# Fitting a minibinder to a nuclear transport factor 2 family protein

Let us begin with the surface the binder covered: a largely hydrophobic helix face with polar residues along its rim, beside a short loop and an exposed strand edge. It belonged to a nuclear transport factor 2 family protein from Myxococcia. Every structure and binding outcome here was predicted by a model, and none was measured experimentally.

Target sequence: MPASRGGYSMMSCTGGGHPEEPMDLVKRFGEYAAAFERVYQSDDWSQLEAFFTEDAVYEVHGGPPFGARAEGREALIARLRSSVDAFDRRFPSRRLQLLEGPALLDDCVWLRWRVSYSGPGIPELVLDGEESASFDGDRICRLEDRFPPEAGHITEMWFRSYAKLIPPAPA

Starting binder sequence: MTEEEIAREIERRLRRRYGDDIEIPDIYFPDRSEDPPGGRKFYVPIVDPNGRFRVAPVRIRLR

Folding the sequences together gives this model.
């Protein structure tokens, strides 16, 4: 699943200069979230490179079909892209809501998100989850998405009933 | 009970619980490895009147 699922406005965040001033990490995360939403539309994933350290790690926690680990910026971005292509783009419409946060503790930004997938002739699939981004300076060094146990079960049941009505995932 | 009889009972309970307006696209009969005390538990897909997909638990006592 993608790390950020925009549909709510975080796109106007601008950070102060670095290294001269303390980084506002909530605003920096907002810049990442806005960039992700532009990338989702443009399919130009190079735009995310500036947001991650070279050795950044991405982890997705949850039971099947979720669960992933990518080590290194290039692998992390490739995983984000493949997750979007294999899941999110299969649905005609996608909408993201912020349910809680963002909240900052130390260098980690945390939030709860809701993603809703819909389209003509299919019932709405709604998944809740959490995301955290640990920063090293103005770059994310660890990005985590967490799905609750029921998310996998709900997704499996939805697909069993309705997968034939949406395009298949890429081979 | 037959699967048809179980499915009718599941549908009856779900419509009583969630209203007659729900859709029940299918009822799946998993392997029996998940028969807890108090009856057989089913996880049933429904679509609520707003078009949102949900998974509803139903417990059927087998006699």
């Amino acid at each position: 699943m993608p790390a950020s699922r925009g549909g709510y406005s975080m796109m106007s965040c601008t950070g102060g200069g670095h290294p001269e001033e303390p980084m506002d990490l909530v605003k920096r995360f907002g810049e990442y979230a806005a960039a992700f939403e532009r990338v989702y539309q443009s399919d130009d994933w190079s735009q995310l490179e500036a947001f991650f350290t070279e050795d950044a790690v991405y982890e997705v926690h949850g039971g099947p079909p979720f669960g992933a680990r990518a080590e290194g910026r290039e692998a992390l971005i490739a995983r984000l892209r493949s997750s979007v292509d294999a899941f999110d783009r299969r649905f005609p419409s996608r909408r993201l809501q912020l349910l809680e946060g963002p909240a900052l503790l130390d260098d980690c930004v945390w939030l709860r998100w809701r993603v809703s997938y819909s389209g003509p002739g299919i019932p709405e699939l709604v998944l809740d989850g959490e995301e955290s981004a640990s920063f090293d300076g103005d770059r994310i060094c660890r990005l985590e998405d967490r799905f609750p146990p029921e998310a996998g079960h709900i997704t499996e049941m939805w697909f069993r009933s309705y997968a034939k009505l949406i395009p298949p995932a890429p081979a | 009970m037959t699967e048809e009889e179980i499915a009718r009972e599941i549908e009856r309970r779900l419509r009583r619980r969630y209203g007659d307006d729900i859709e029940i696209p299918d009822i799946y009969f998993p392997d029996r490895s998940e028969d807890p005390p108090g009856g057989r538990k089913f996880y049933v897909p429904i679509v609520d009147p707003n078009g949102r997909f949900r998974v509803a638990p139903v417990r059927i006592r087998l006699r």

Initially, G51 and F53 in the binder's third strand hydrogen-bonded, backbone to backbone, with target E124. Binder P25, Y28, Y43, P45, F53 and V55 lay against the target's helical surface. Each variant was compared with the baseline, the best design up to that point.

## R52N

Replacing binder R52 with asparagine sharply decreased predicted affinity. The arginine had rested on target V126 and formed a salt bridge with E124, despite the positive R114 nearby. The variant could not be placed reliably, so we can only infer that asparagine was a poor substitute for that long, charged side chain.

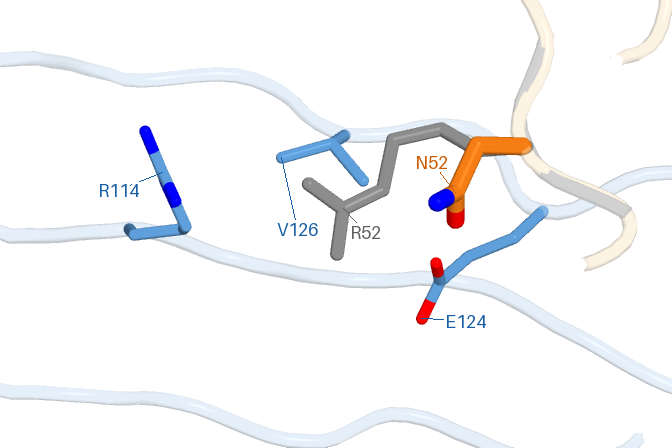
R52N overlaid on the baseline pose, with the old side chain gray, the new one orange, and target R114, E124 and V126 blue. Here and below, any dashes link polar atoms that lie close in one sampled model; the discussion ignores those that don't recur across predictions.

## G51Y and F53L

With G51Y and F53L together, the binder ranked lower. Y51 added packing against target I122 and P123. L53 still touched target I154 and W158, but lost the phenylalanine's contacts with P123, M157 and Y162. The hydrogen bond from binder Y28 to target S161 also disappeared, and these losses apparently outweighed the gains.

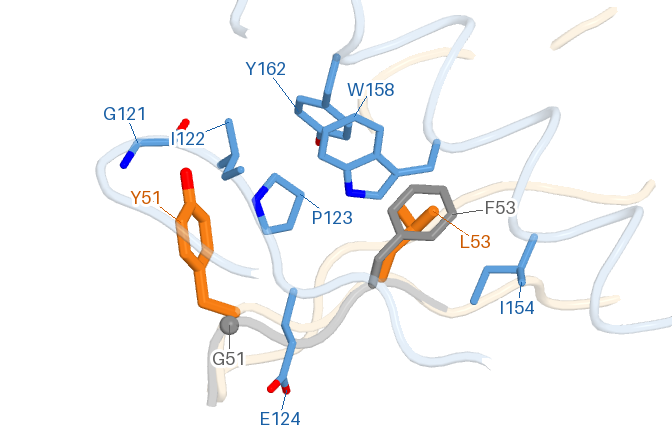
G51Y and F53L among target residues including I122, P123, I154 and W158.

## P45K

P45K, in the binder's second strand, was predicted to be severely damaging. Proline had sat against target M157, whereas lysine yielded no dependable model of the complex. A long, charged side chain probably fitted badly at this nonpolar contact.

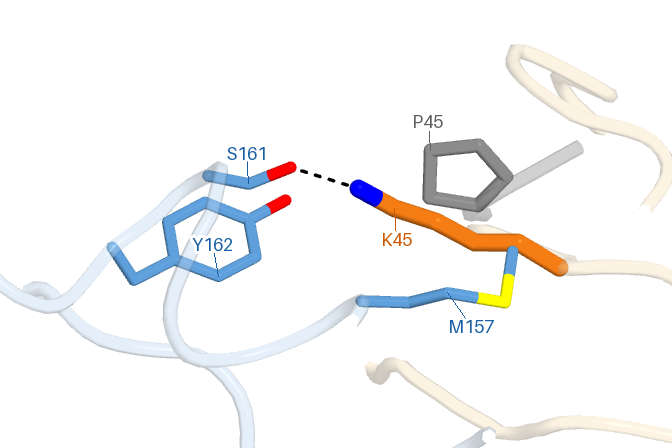
P45K beside target M157, S161 and Y162.

## F53L

Now take F53L alone: predicted binding was greatly reduced. The backbone bond to target E124 survived, but the ring's broad packing shrank to W158 only, suggesting that leucine could not fill the space. Since the earlier pair had fared less badly, G51Y seemingly offered partial compensation.

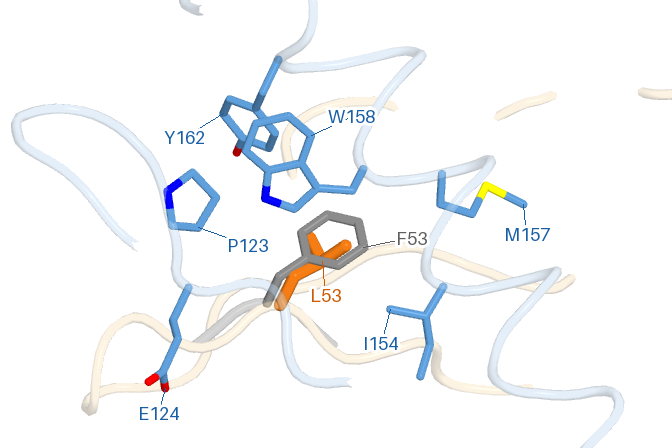
F53L with target P123, E124, I154, M157, W158 and Y162.

## G51N

The replacement G51N increased predicted affinity and entered the baseline. Asparagine preserved the backbone bond to target E124, while adding packing against P123 and a hydrogen bond to the backbone of I122. Reaching that loop may have helped, at least in this version of the binder.

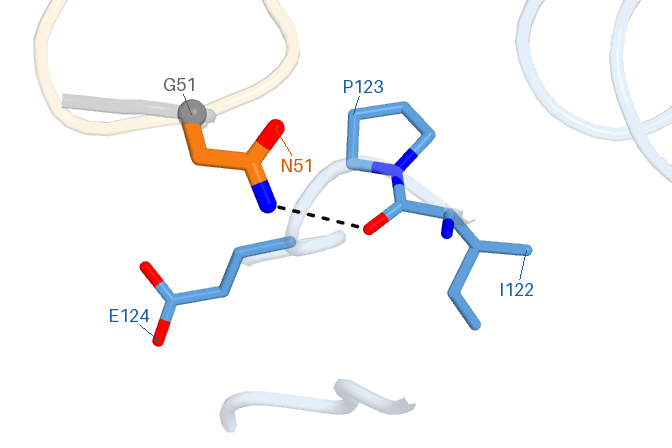
G51N next to target I122, P123 and E124.

## D48L

D48L left predicted binding essentially unchanged. Neither side chain at this second-strand position touched the target consistently, which may explain the indifference. The baseline kept D48.

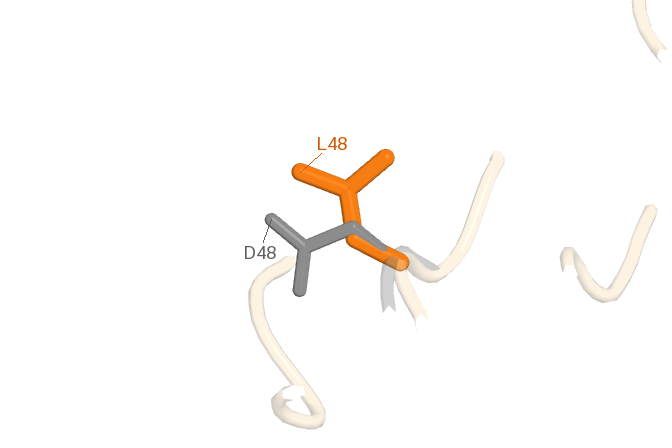
D48L, with no target residue near enough to show.

## P30D and R54D

The variant combining P30D and R54D ranked higher, and both were carried forward. Neither original residue had engaged the target steadily. Now D30, in a binder loop, formed a salt bridge with target R160, while D54 merely grazed target I154. Binder R52 lost its salt bridge to target E124. The new charge pair was a plausible source of the gain, though this comparison could not separate the replacements.

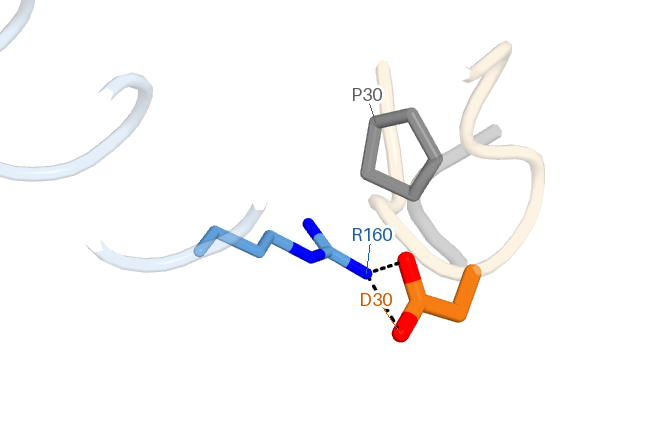
P30D and target R160.

## D30Y and V55W

When D30Y and V55W were introduced together, predicted affinity fell steeply, and no reliable binding arrangement emerged. Tyrosine removed the charge that had paired with target R160. Tryptophan added bulk where valine had fitted against target I154 and M157. Either replacement, or both, could have been responsible.

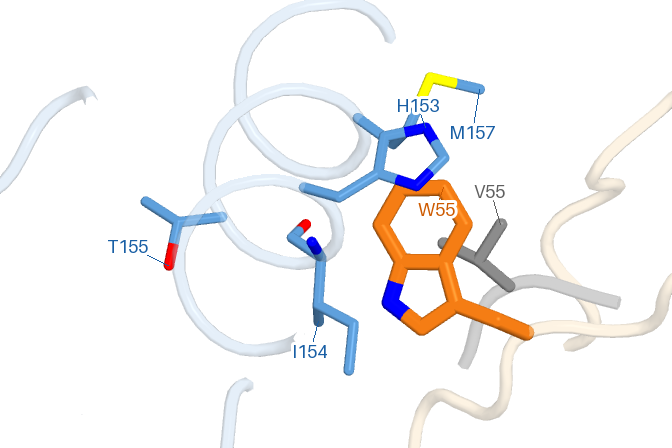
V55W superimposed on the baseline pose, near target H153, I154, T155 and M157.

## N51G

The reversal N51G was predicted to be tolerated, ranking about level with the baseline. Glycine gave up the contacts with target I122 and P123 but retained the backbone bond to E124. Notice that asparagine's earlier advantage thus seemed to depend on the rest of the binder. N51 stayed.

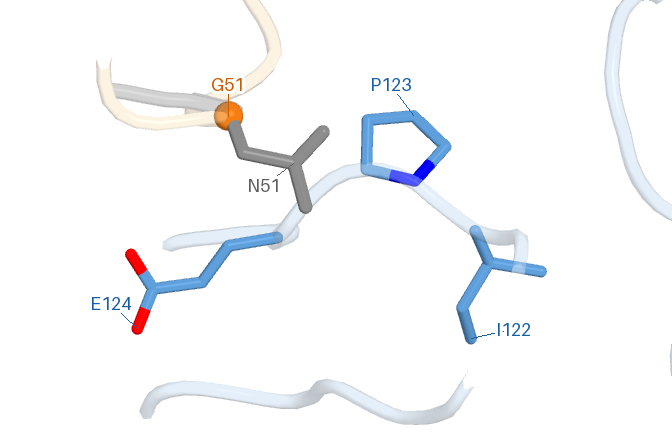
N51G alongside target I122, P123 and E124.

## Y28R

Y28R reduced predicted binding. This loop tyrosine had lain against target M157 and R160 and hydrogen-bonded to S161. Arginine kept only the R160 contact, bringing positive charges together. Repulsion and the lost contacts probably both contributed.

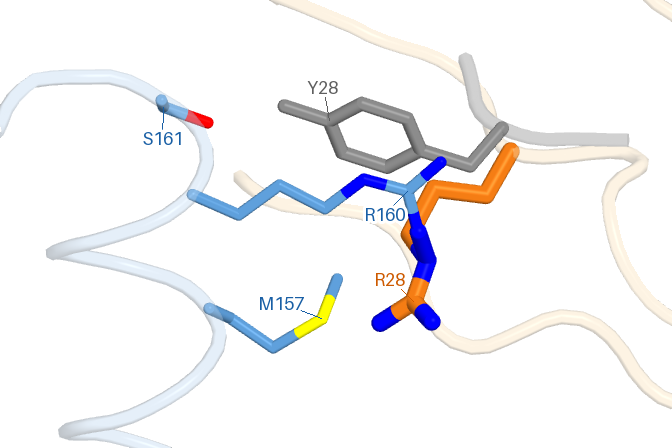
Y28R with target M157, R160 and S161.

## Y28H and R52G

Pairing Y28H with R52G made the binder rank far lower and left its placement uncertain. Histidine may have lacked tyrosine's reach toward target M157, R160 and S161. Glycine removed the side chain that had covered target V126, and may have loosened the binder's strand. Their separate effects remained unknown.

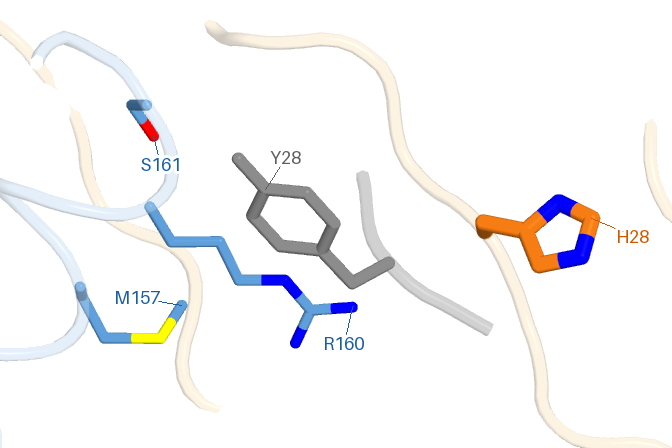
Y28H laid over the baseline pose, with target M157, R160 and S161.

## V47T

For V47T, predicted affinity decreased dramatically, with no trustworthy bound structure. Valine had packed against target P123. Threonine has nearly the same shape but trades a methyl group for a hydroxyl, so this position appeared to need a nonpolar surface.

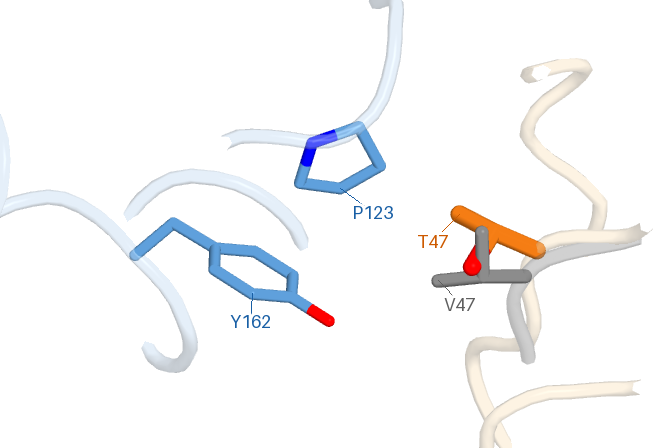
V47T placed on the baseline pose, beside target P123 and Y162.

## R52F

R52F was predicted to be highly damaging, and the model could not settle the binder on the target. Remember that the baseline arginine touched target V126 but no longer bridged to E124, so losing that salt bridge could not be the explanation. Arginine's length, flexibility or charge may have mattered in ways the contacts did not reveal.

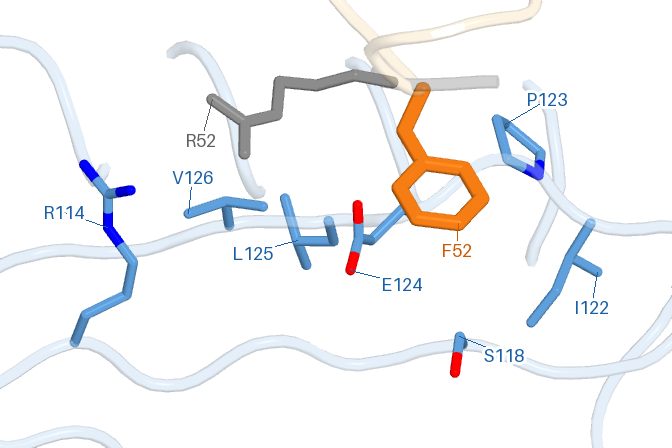
R52F overlaid on the baseline pose, among target residues including R114, E124 and V126.

## R40Y

With R40Y, predicted binding improved, and this variant became the baseline. Neither residue at this second-strand position made lasting contact with the target. Elsewhere, however, binder D31 gained a hydrogen bond to target H153 and packing against M157. The benefit may therefore have been indirect, through a shift in the binder's loop.

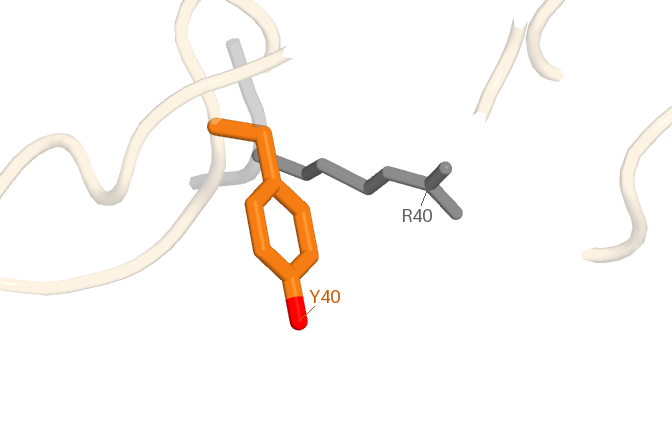
R40Y, with no target residue within drawing distance.

## V47I

The V47I variant ranked lower. Isoleucine still met target P123, as valine had, but binder P25 lost contact with target Y162. Perhaps the extra carbon displaced neighbouring packing. Taken with threonine, this suggested that both size and polarity mattered here.

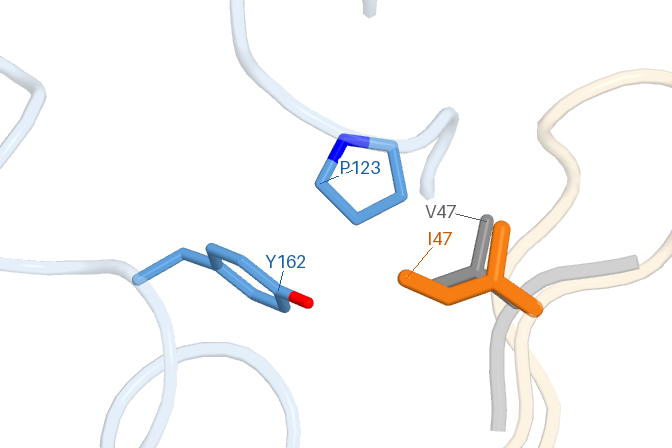
V47I near target P123 and Y162.

## Y28L and F53M

Together, Y28L and F53M greatly reduced predicted binding. L28 maintained packing against target M157 and R160 but lacked the hydrogen bond to S161. M53 held the backbone bond to target E124 and touched M157 and W158, while losing P123, I154 and Y162. Losing either aromatic side chain could have contributed.

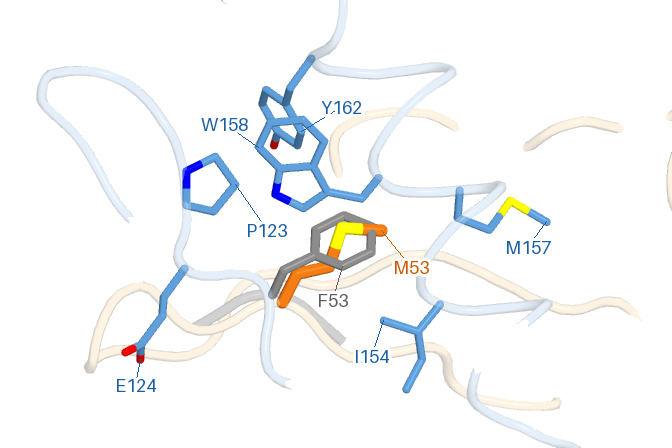
F53M with target P123, E124, I154, M157, W158 and Y162.

## D30Q

D30Q brought a large decrease in predicted affinity. Neutral glutamine lost the salt bridge to target R160 and found no steady partner, and binder D31 let go of target H153 and M157. This single replacement supported the idea that aspartate anchored the surrounding loop.

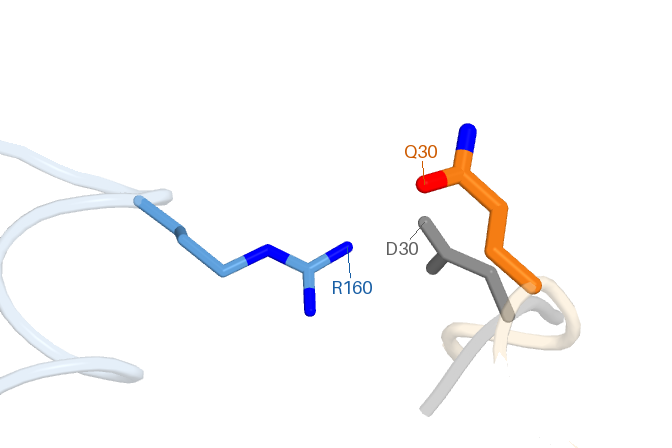
D30Q and target R160.

## The design with G51N, P30D, R54D and R40Y

The best design carried these four replacements. It ranked far higher than the starting binder, and its interface was predicted with confidence.

Final binder sequence: MTEEEIAREIERRLRRRYGDDIEIPDIYFDDRSEDPPGGYKFYVPIVDPNNRFDVAPVRIRLR

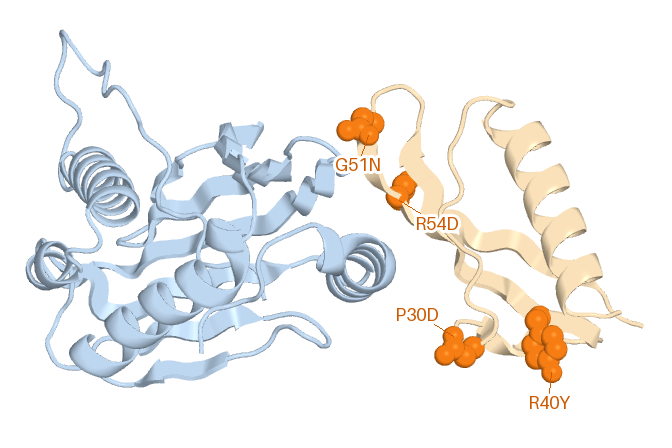
The whole final complex, with the target pale blue, the binder pale orange, and the side chains changed by P30D, R40Y, G51N and R54D as orange spheres.

So what did this target want? At the centre, the predictions favored a binder strand paired with the backbone of target E124, with aromatic F53 spanning target P123 and the hydrophobic helix face. Around it they favored compact, nonpolar P45 and V47. V55 also packed there, though it was never changed alone.

At the rim, the predictions favored binder Y28 for packing and a hydrogen bond to target S161, negative D30 opposite target R160, and long R52 over target V126. Binder Y40 seemed to help indirectly, perhaps by bringing D31 to target H153, while position 51 accepted asparagine or glycine in a later baseline.

The changes to avoid, on these predictions, were removing the ring at binder position 53, placing positive charge at 28 or 45, neutralizing 30, adding polarity or bulk at 47, and giving up the arginine at 52.